Interviewer: The target is the molecular chaperone Tir from Sutterella sp., possibly just one domain, and the binder is a 65-residue minibinder.

Target sequence: MEVQELMEGLCRKVGIPGELFEDGTLPFEIDGREVAIHAIAEVNSAVLIGSLGEPGPGSRVELYRKMLLEEHLLEKTLGASFSIDPQTGSFVLSRTLSCEGLTVDEFIAAAEQFITQLQHWAEVIRDYAPSPKDRTEDLNAAGVRRHARLR

Starting design: HVTKEEARQLLQNVIEKYPDTYEEIKENVEPENLAEYNYRAEDPEVKRAGFLFYLAFELLEELDQ

Here is the predicted structure of the unmutated complex.
């Protein structure tokens, strides 16, 4: 089906208003997390996008090590990609879907799988607790990302 | 805990896996623009490599402080 038809069908079956932004984006929020589906009509594709939040306060080194060691799971299982929002520094999960040959039910299932992965990784990032020393360093919170990272 | 030597090995592993993206980043991407480079990449492999390089460089920078 065409991506616009899939997005309309999703909205109907899930019961959301289906009002797109002018750029073809369907925004919504789950558990305080921004999620979006962005239509790319030129290639009949949809991009699923969700915020994972920022790394927790304190030292980020153990989180970065964990993600570097587990990167092979991102290659093999779900087609999702991690990135960094350059304006906020938040981690972002995204997945590009080809809409060719998809039904509305298949499109919804892919969105549900993406949301499950988004929630899982957001919990991993949120629950990564720093040591007491790392929490003291985060008491400079207004600049903690800028100070510890400056970016 | 993470040592600088482990962090360098993790970076080297990413370089060996994505050598073409490493060369592009090294030659064409200022460090302050790496997050945007990763975010804007359309090729999933380039996007994944850029993310991993971002993490590895950030890990090394954190350990230098």
């Amino acid at each position: 089906m065409e991506v616009q038809e899939l997005m309309e069908g999703l909205c109907r079956k899930v019961g959301i208003p289906g009002e797109l932004f002018e750029d073809g984006t369907l925004p919504f929020e789950i558990d305080g997390r921004e999620v979006a589906i962005h239509a790319i009509a030129e290639v009949n594709s949809a991009v699923l996008i969700g915020s994972l939040g920022e790394p927790g306060p304190g030292s980020r080194v153990e989180l970065y090590r964990k993600m570097l060691l587990e990167e092979h799971l991102l290659e093999k299982t779900l087609g999702a990609s991690f990135s960094i929002d350059p304006q906020t520094g938040s981690f972002v999960l995204s997945r590009t879907l080809s809409c060719e040959g998809l039904t509305v039910d298949e499109f919804i299932a892919a969105a549900e799988q993406f949301i499950t992965q988004l929630q899982h990784w957001a919990e991993v990032i949120r629950d990564y607790a720093p040591s007491p020393k790392d929490r003291t360093e985060d008491l400079n919170a207004a600049g903690v990302r800028r100070h510890a990272r400056l970016r | 805990h993470v040592t600088k030597e482990e962090a360098r090995q993790l970076l080297q592993n990413v370089i060996e896996k994505y050598p073409d993206t490493y060369e592009e980043i090294k030659e064409n991407v200022e460090p302050e623009n790496l997050a945007e480079y990763n975010y804007r990449a359309e090729d999933p492999e380039v996007k994944r490599a850029g993310f991993l390089f971002y993490l590895a460089f950030e890990l090394l920078e954190e350990l230098d402080q």

How does the design sit?

Designer: Its fourth helix lays F51, L52, L55 and L59 across a largely nonpolar target patch that includes Y64, M67, L68, I84 and F91. Its first helix pairs E6 with target R65, and K17 with target E71 and E75. Its third helix meets the target from S83 to P86. Every structure and every gain, loss or tie here is a computed estimate, not a measurement.

Interviewer: What happens with E61Q and E62Q in the binder's fourth helix?

Designer: The mutant ranks about level with the start, which remains the current lead. Binder Q62 still touches target V61 but loses the salt bridge to R60, while the previously unengaged position 61 now meets target R146. That bridge may be dispensable, or its loss may be offset.

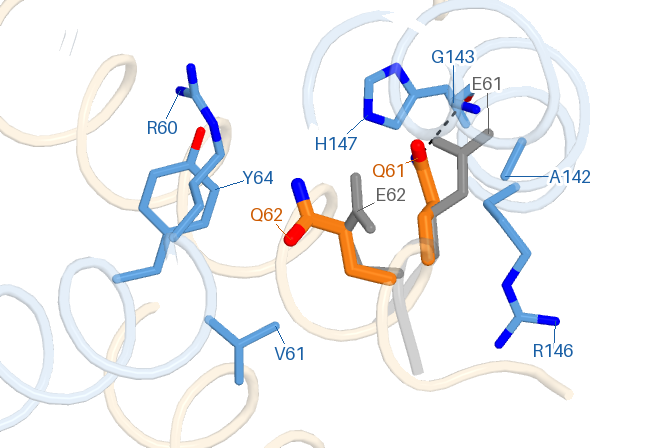
E61Q and E62Q near target R60, V61 and R146, with old side chains gray, new ones orange and target residues blue. Only one of the repeated predictions is pictured each time, with dashes for its possible hydrogen bonds; some don't hold up in repeat predictions, and the text doesn't count them.

Interviewer: And E6S with Y54D?

Designer: They are predicted to impair binding severely, and no reliable bound arrangement emerges. In the current lead, E6 pairs with target R65 and Y54 covers target I84. Removing a charge pair and putting a carboxylate beside a nonpolar residue could each hurt.

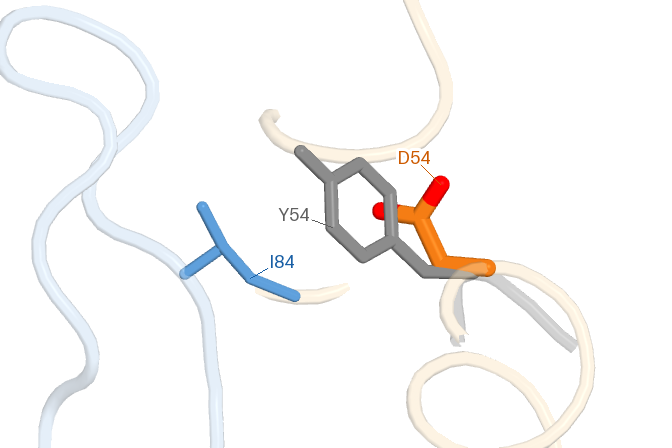
Y54D beside target I84, overlaid on the earlier design's pose.

Interviewer: How about V2N, P44Q and Q65Y?

Designer: This mutant ranks lower. Binder V2, in the opening loop, rests against target V61 and R65, and the polar asparagine holds neither. Binder Q44 reaches target G79, Y65 grazes target R145 and R149, and L59 moves from target Y64 to R65. Losing the valine's contact is a plausible cause, though it isn't isolated.

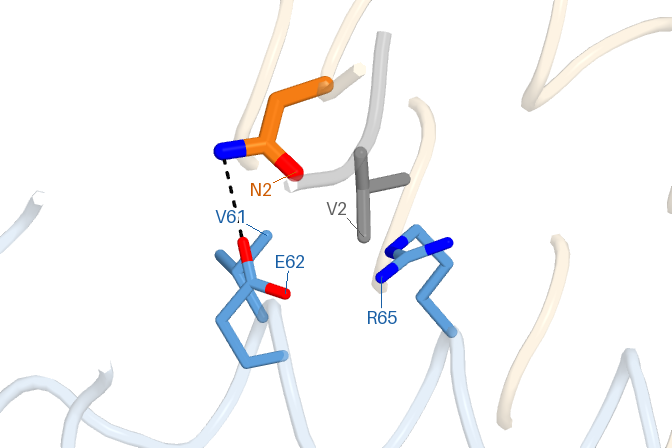
V2N with target V61, E62 and R65.

Interviewer: What about V2N alongside L52M and L59W?

Designer: The combination is computed to be unfavorable. N2 again lets go of the target. In the fourth helix, M52 extends to target L74, and W59 trades target V61 for R65 and L68. Binder Y18 gains a hydrogen bond to target E71, but L10 leaves R65. V2N is shared with the previous mutant, which adds to the suspicion without settling it.

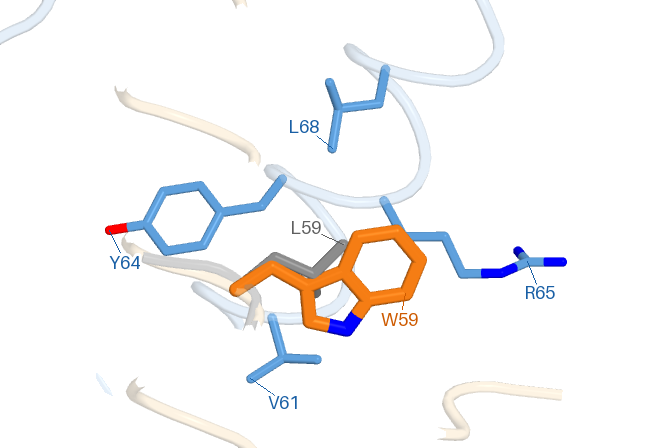
L59W among target V61, Y64, R65 and L68.

Interviewer: Suppose the changes are K17Q and E62K.

Designer: Predicted binding is essentially unchanged, so the start stays the current lead. Binder Q17 replaces the salt bridges to target E71 and E75 with a hydrogen bond to E71. Binder K62 puts a positive charge near target R60. These charge pairs seem to matter little, perhaps because water screens them.

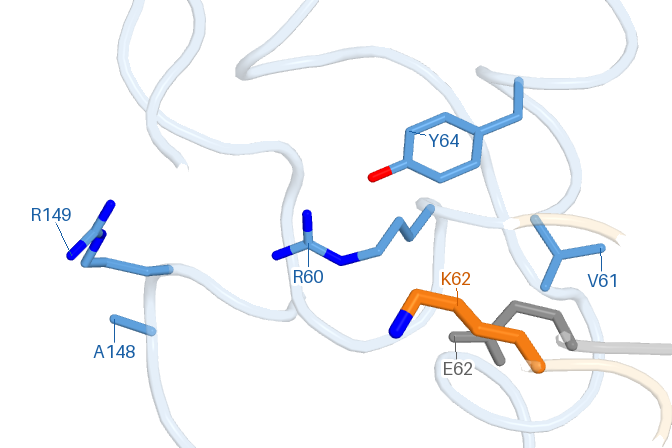
E62K near target R60, V61 and Y64.

Interviewer: What does N38Q do alone?

Designer: It is predicted to improve binding, and becomes the current lead. This third-helix position already touches target S83 and hydrogen-bonds to the backbone of I84. Glutamine keeps both and also nestles against I84, presumably thanks to its extra methylene. The gain comes even though binder A35, E36 and L59 lose touch with target I84, P86 and Y64, respectively.

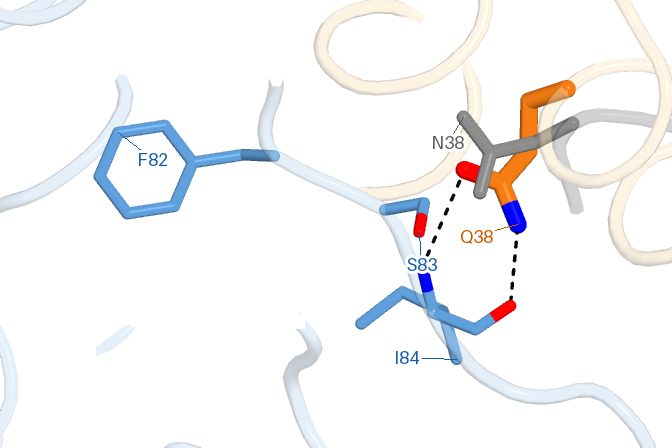
N38Q beside target F82, S83 and I84.

Interviewer: With Q38 in place, what about K47R and Y54G?

Designer: That mutant ranks far lower. Binder R47 meets target S81 just as the lysine does, but G54 has no side chain to cover target I84, and Q38 stops leaning on I84 too. Glycine also tends to destabilize helices, so position 54 is the likelier culprit.

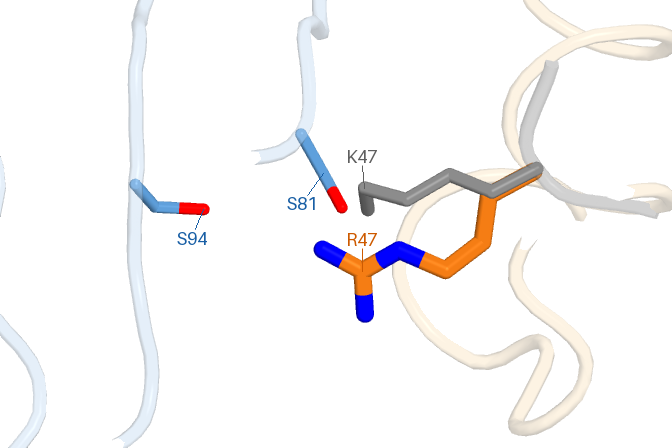
K47R near target S81 and S94, with the old binder overlaid on the new pose.

Interviewer: And V14W, Q38F and K47Y together?

Designer: They are predicted to diminish binding sharply, leaving no trustworthy pose to inspect. In the current lead, V14 only brushes target L68, Q38 bonds to the backbone of target I84, and K47 touches target S81. Phenylalanine cannot make that hydrogen bond, and the new rings may crowd the interface, but the causes can't be separated.

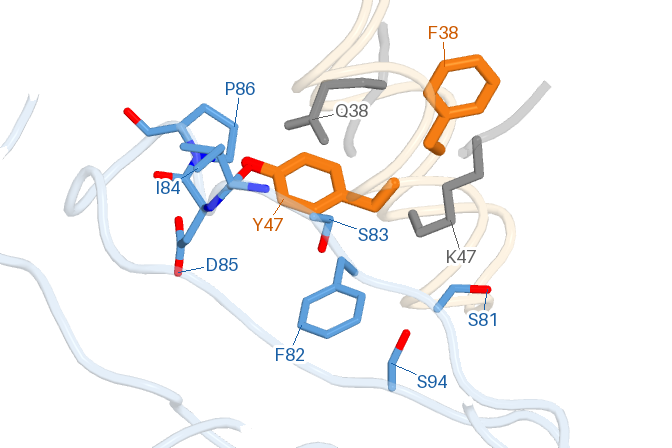
Q38F and K47Y near target S81, S83 and I84, overlaid on the earlier design's pose.

Interviewer: What comes of H1S, Q12L and D64S?

Designer: The set is computed to be favorable, and all three join the current lead. None of the original residues holds a stable contact with the target, and afterward there is only a glancing one between binder S1 and target E62. The contacts don't explain this gain.

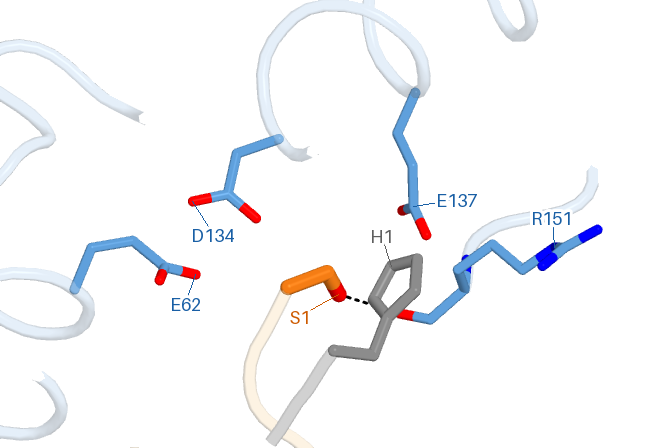
H1S with target E62, D134, E137 and R151.

Interviewer: How does L55W fare?

Designer: It ranks far below the current lead. Leucine 55, in the middle of the fourth helix, fits against target Y64, M67 and L68. Tryptophan gives up L68 and reaches F91, while binder E6 and L10 come away from target R65, and A35 from P86. The ring is probably too large for this spot and disturbs how the other helices settle.

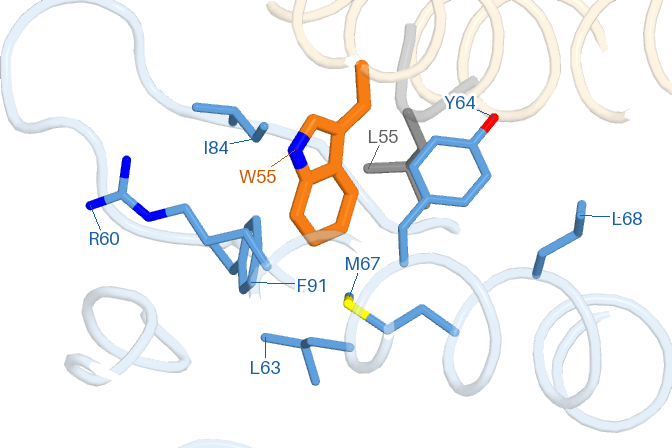
L55W among target Y64, M67, L68 and F91.

Interviewer: And E36Y with F51W?

Designer: The pair is predicted to impair binding. Binder Y36 makes fuller contact with target P86, and W51 keeps the phenylalanine's partners, target M67, F82, S83, I84 and F91. Binder R48 gains salt bridges to target E71 and E75, but L10 loses target R65, A35 loses P86 and E58 loses a bridge to R60. Extra bulk may be unsettling the fit, though either change could be responsible.

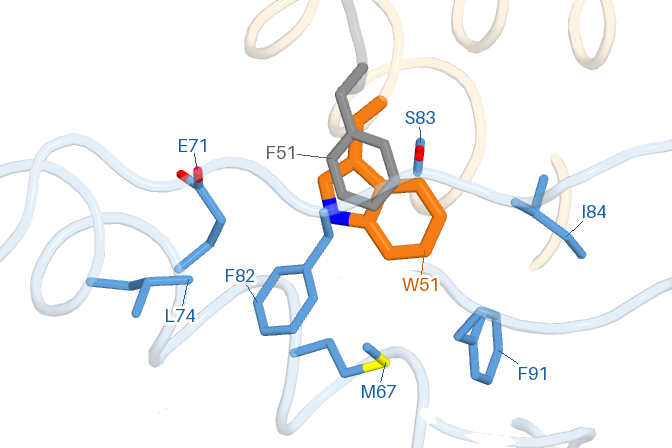
F51W surrounded by target M67, F82, I84 and F91.

Interviewer: What about V46Q?

Designer: It is computed to be neutral and isn't kept. Although position 46 is on the fourth helix, neither valine nor glutamine engages the target there.

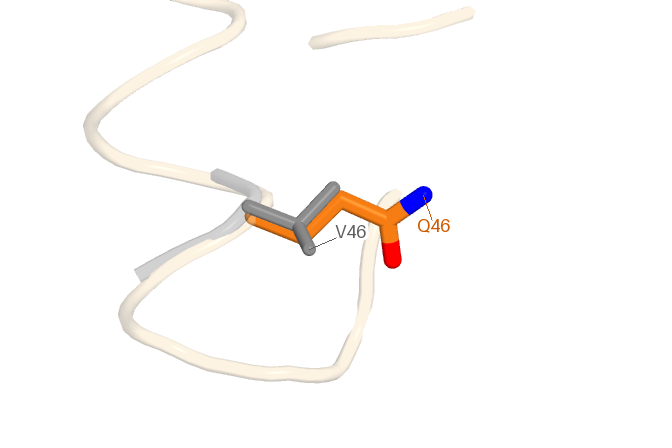
V46Q, with no target residue close enough to be drawn.

Interviewer: What is the effect of E6V and L52I?

Designer: They are predicted to diminish binding. Binder V6 touches target V61 and R65 but cannot form the salt bridge, and both V2 and L10 slip off R65, with V2 also leaving V61. I52 keeps target L68 and E71 but loses L74. New contacts from binder T3, N13 and Y39 apparently don't compensate. The lost charge or isoleucine's branched shape could be the cause.

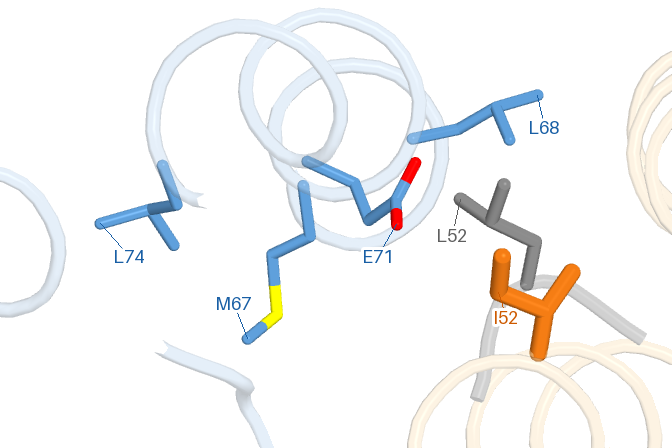
L52I near target M67, L68, E71 and L74.

Interviewer: What about K17R and A35P?

Designer: They are predicted to boost binding, and both enter the current lead. R17 keeps the salt bridge to target E71 and gives up E75, but now lies against H72 and hydrogen-bonds to it, which suits arginine's broad, flat tip. P35 touches target P86 as alanine does, and may stiffen that end of the third helix. Binder Y39 gains target I84 and R48 gains E71, while the bridges from E58 and E62 to target R60 disappear. Neither change can take sole credit.

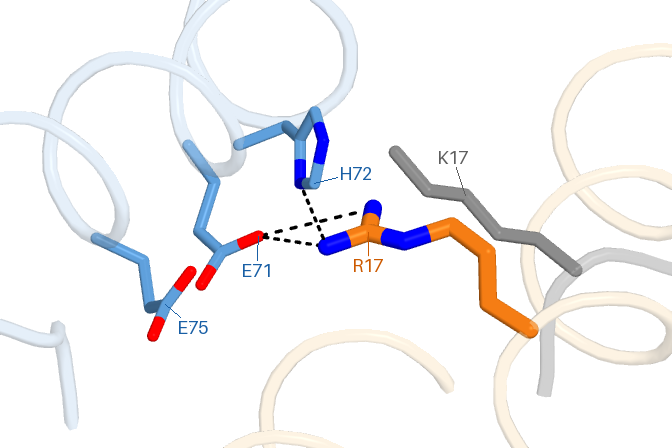
K17R with target E71, H72 and E75.

Interviewer: And Q38N with Y39E?

Designer: This mutant is computed to be strongly unfavorable. N38 keeps only target S83, losing the backbone hydrogen bond, and E39 keeps P86 but abandons I84 and D85. Binder R17 also leaves target H72. Asparagine makes that backbone bond in the starting design, so Y39E probably contributes, removing a ring and placing a negative charge near target D85.

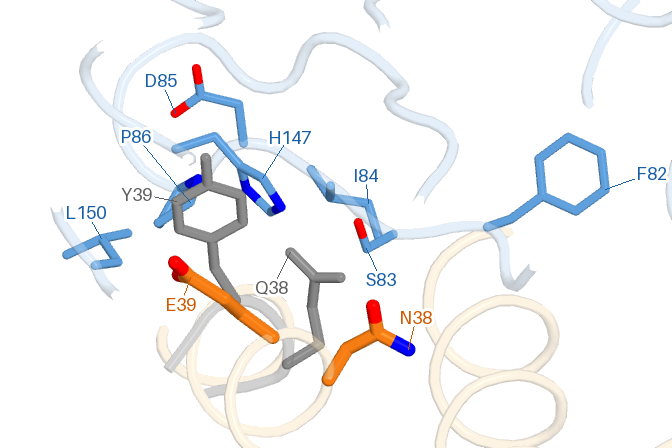
Q38N and Y39E beside target S83, I84, D85 and P86.

Interviewer: What happens with E6D, R48Y and Y54E?

Designer: The mutant ranks much lower, and the binder shifts position. The shorter D6 no longer reaches target R65. Y48 swaps the salt bridge with target E71 for a hydrogen bond to its backbone, and E54 still touches target I84, but with a charged group. Fresh contacts with target R146, H147 and L150 accompany the shift, so blame is hard to assign.

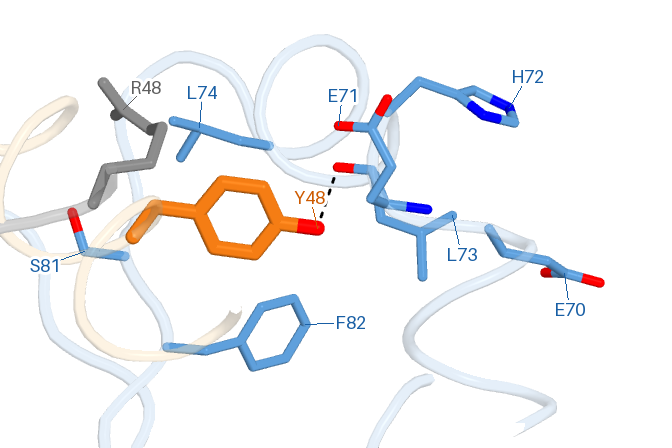
R48Y near target E71, L74 and S81.

Interviewer: Which design is best overall?

Designer: The one carrying H1S, Q12L, K17R, A35P, N38Q and D64S. It ranks far higher than the start, and its interface is predicted with confidence.

Final design: SVTKEEARQLLLNVIERYPDTYEEIKENVEPENLPEYQYRAEDPEVKRAGFLFYLAFELLEELSQ

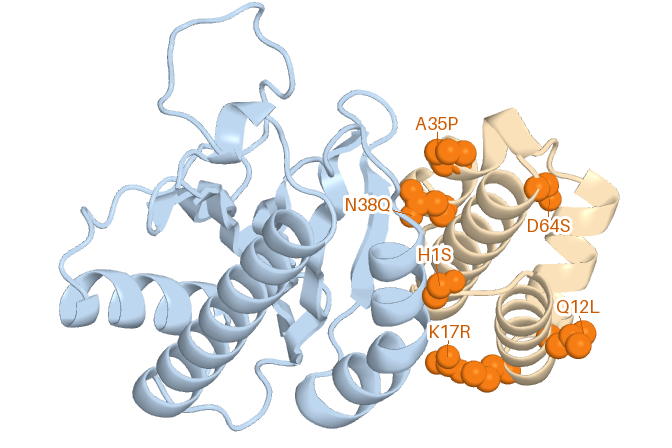
The final complex, with the target pale blue, the binder pale orange and side chains that differ from the start as orange spheres.

Interviewer: So what does this target want from a binder?

Designer: The predictions favor a nonpolar helix face of binder F51, L52, L55 and L59 over target Y64, M67, L68 and F91, without extra bulk. Tryptophan at 55 is clearly unfavorable, and mutants with it at 51 or 59 also rank lower.

Around target I84, they favor glutamine at binder position 38, bonding to the backbone, and tyrosines at 39 and 54. Every mutant putting an acid or glycine in place of those tyrosines ranks far lower, though always with other changes.

Near target R65, they favor keeping V2 and the full-length acid E6. Near target E71 and H72, they favor R48 and R17, the latter seen only together with P35. The salt bridges to target R60 appear expendable.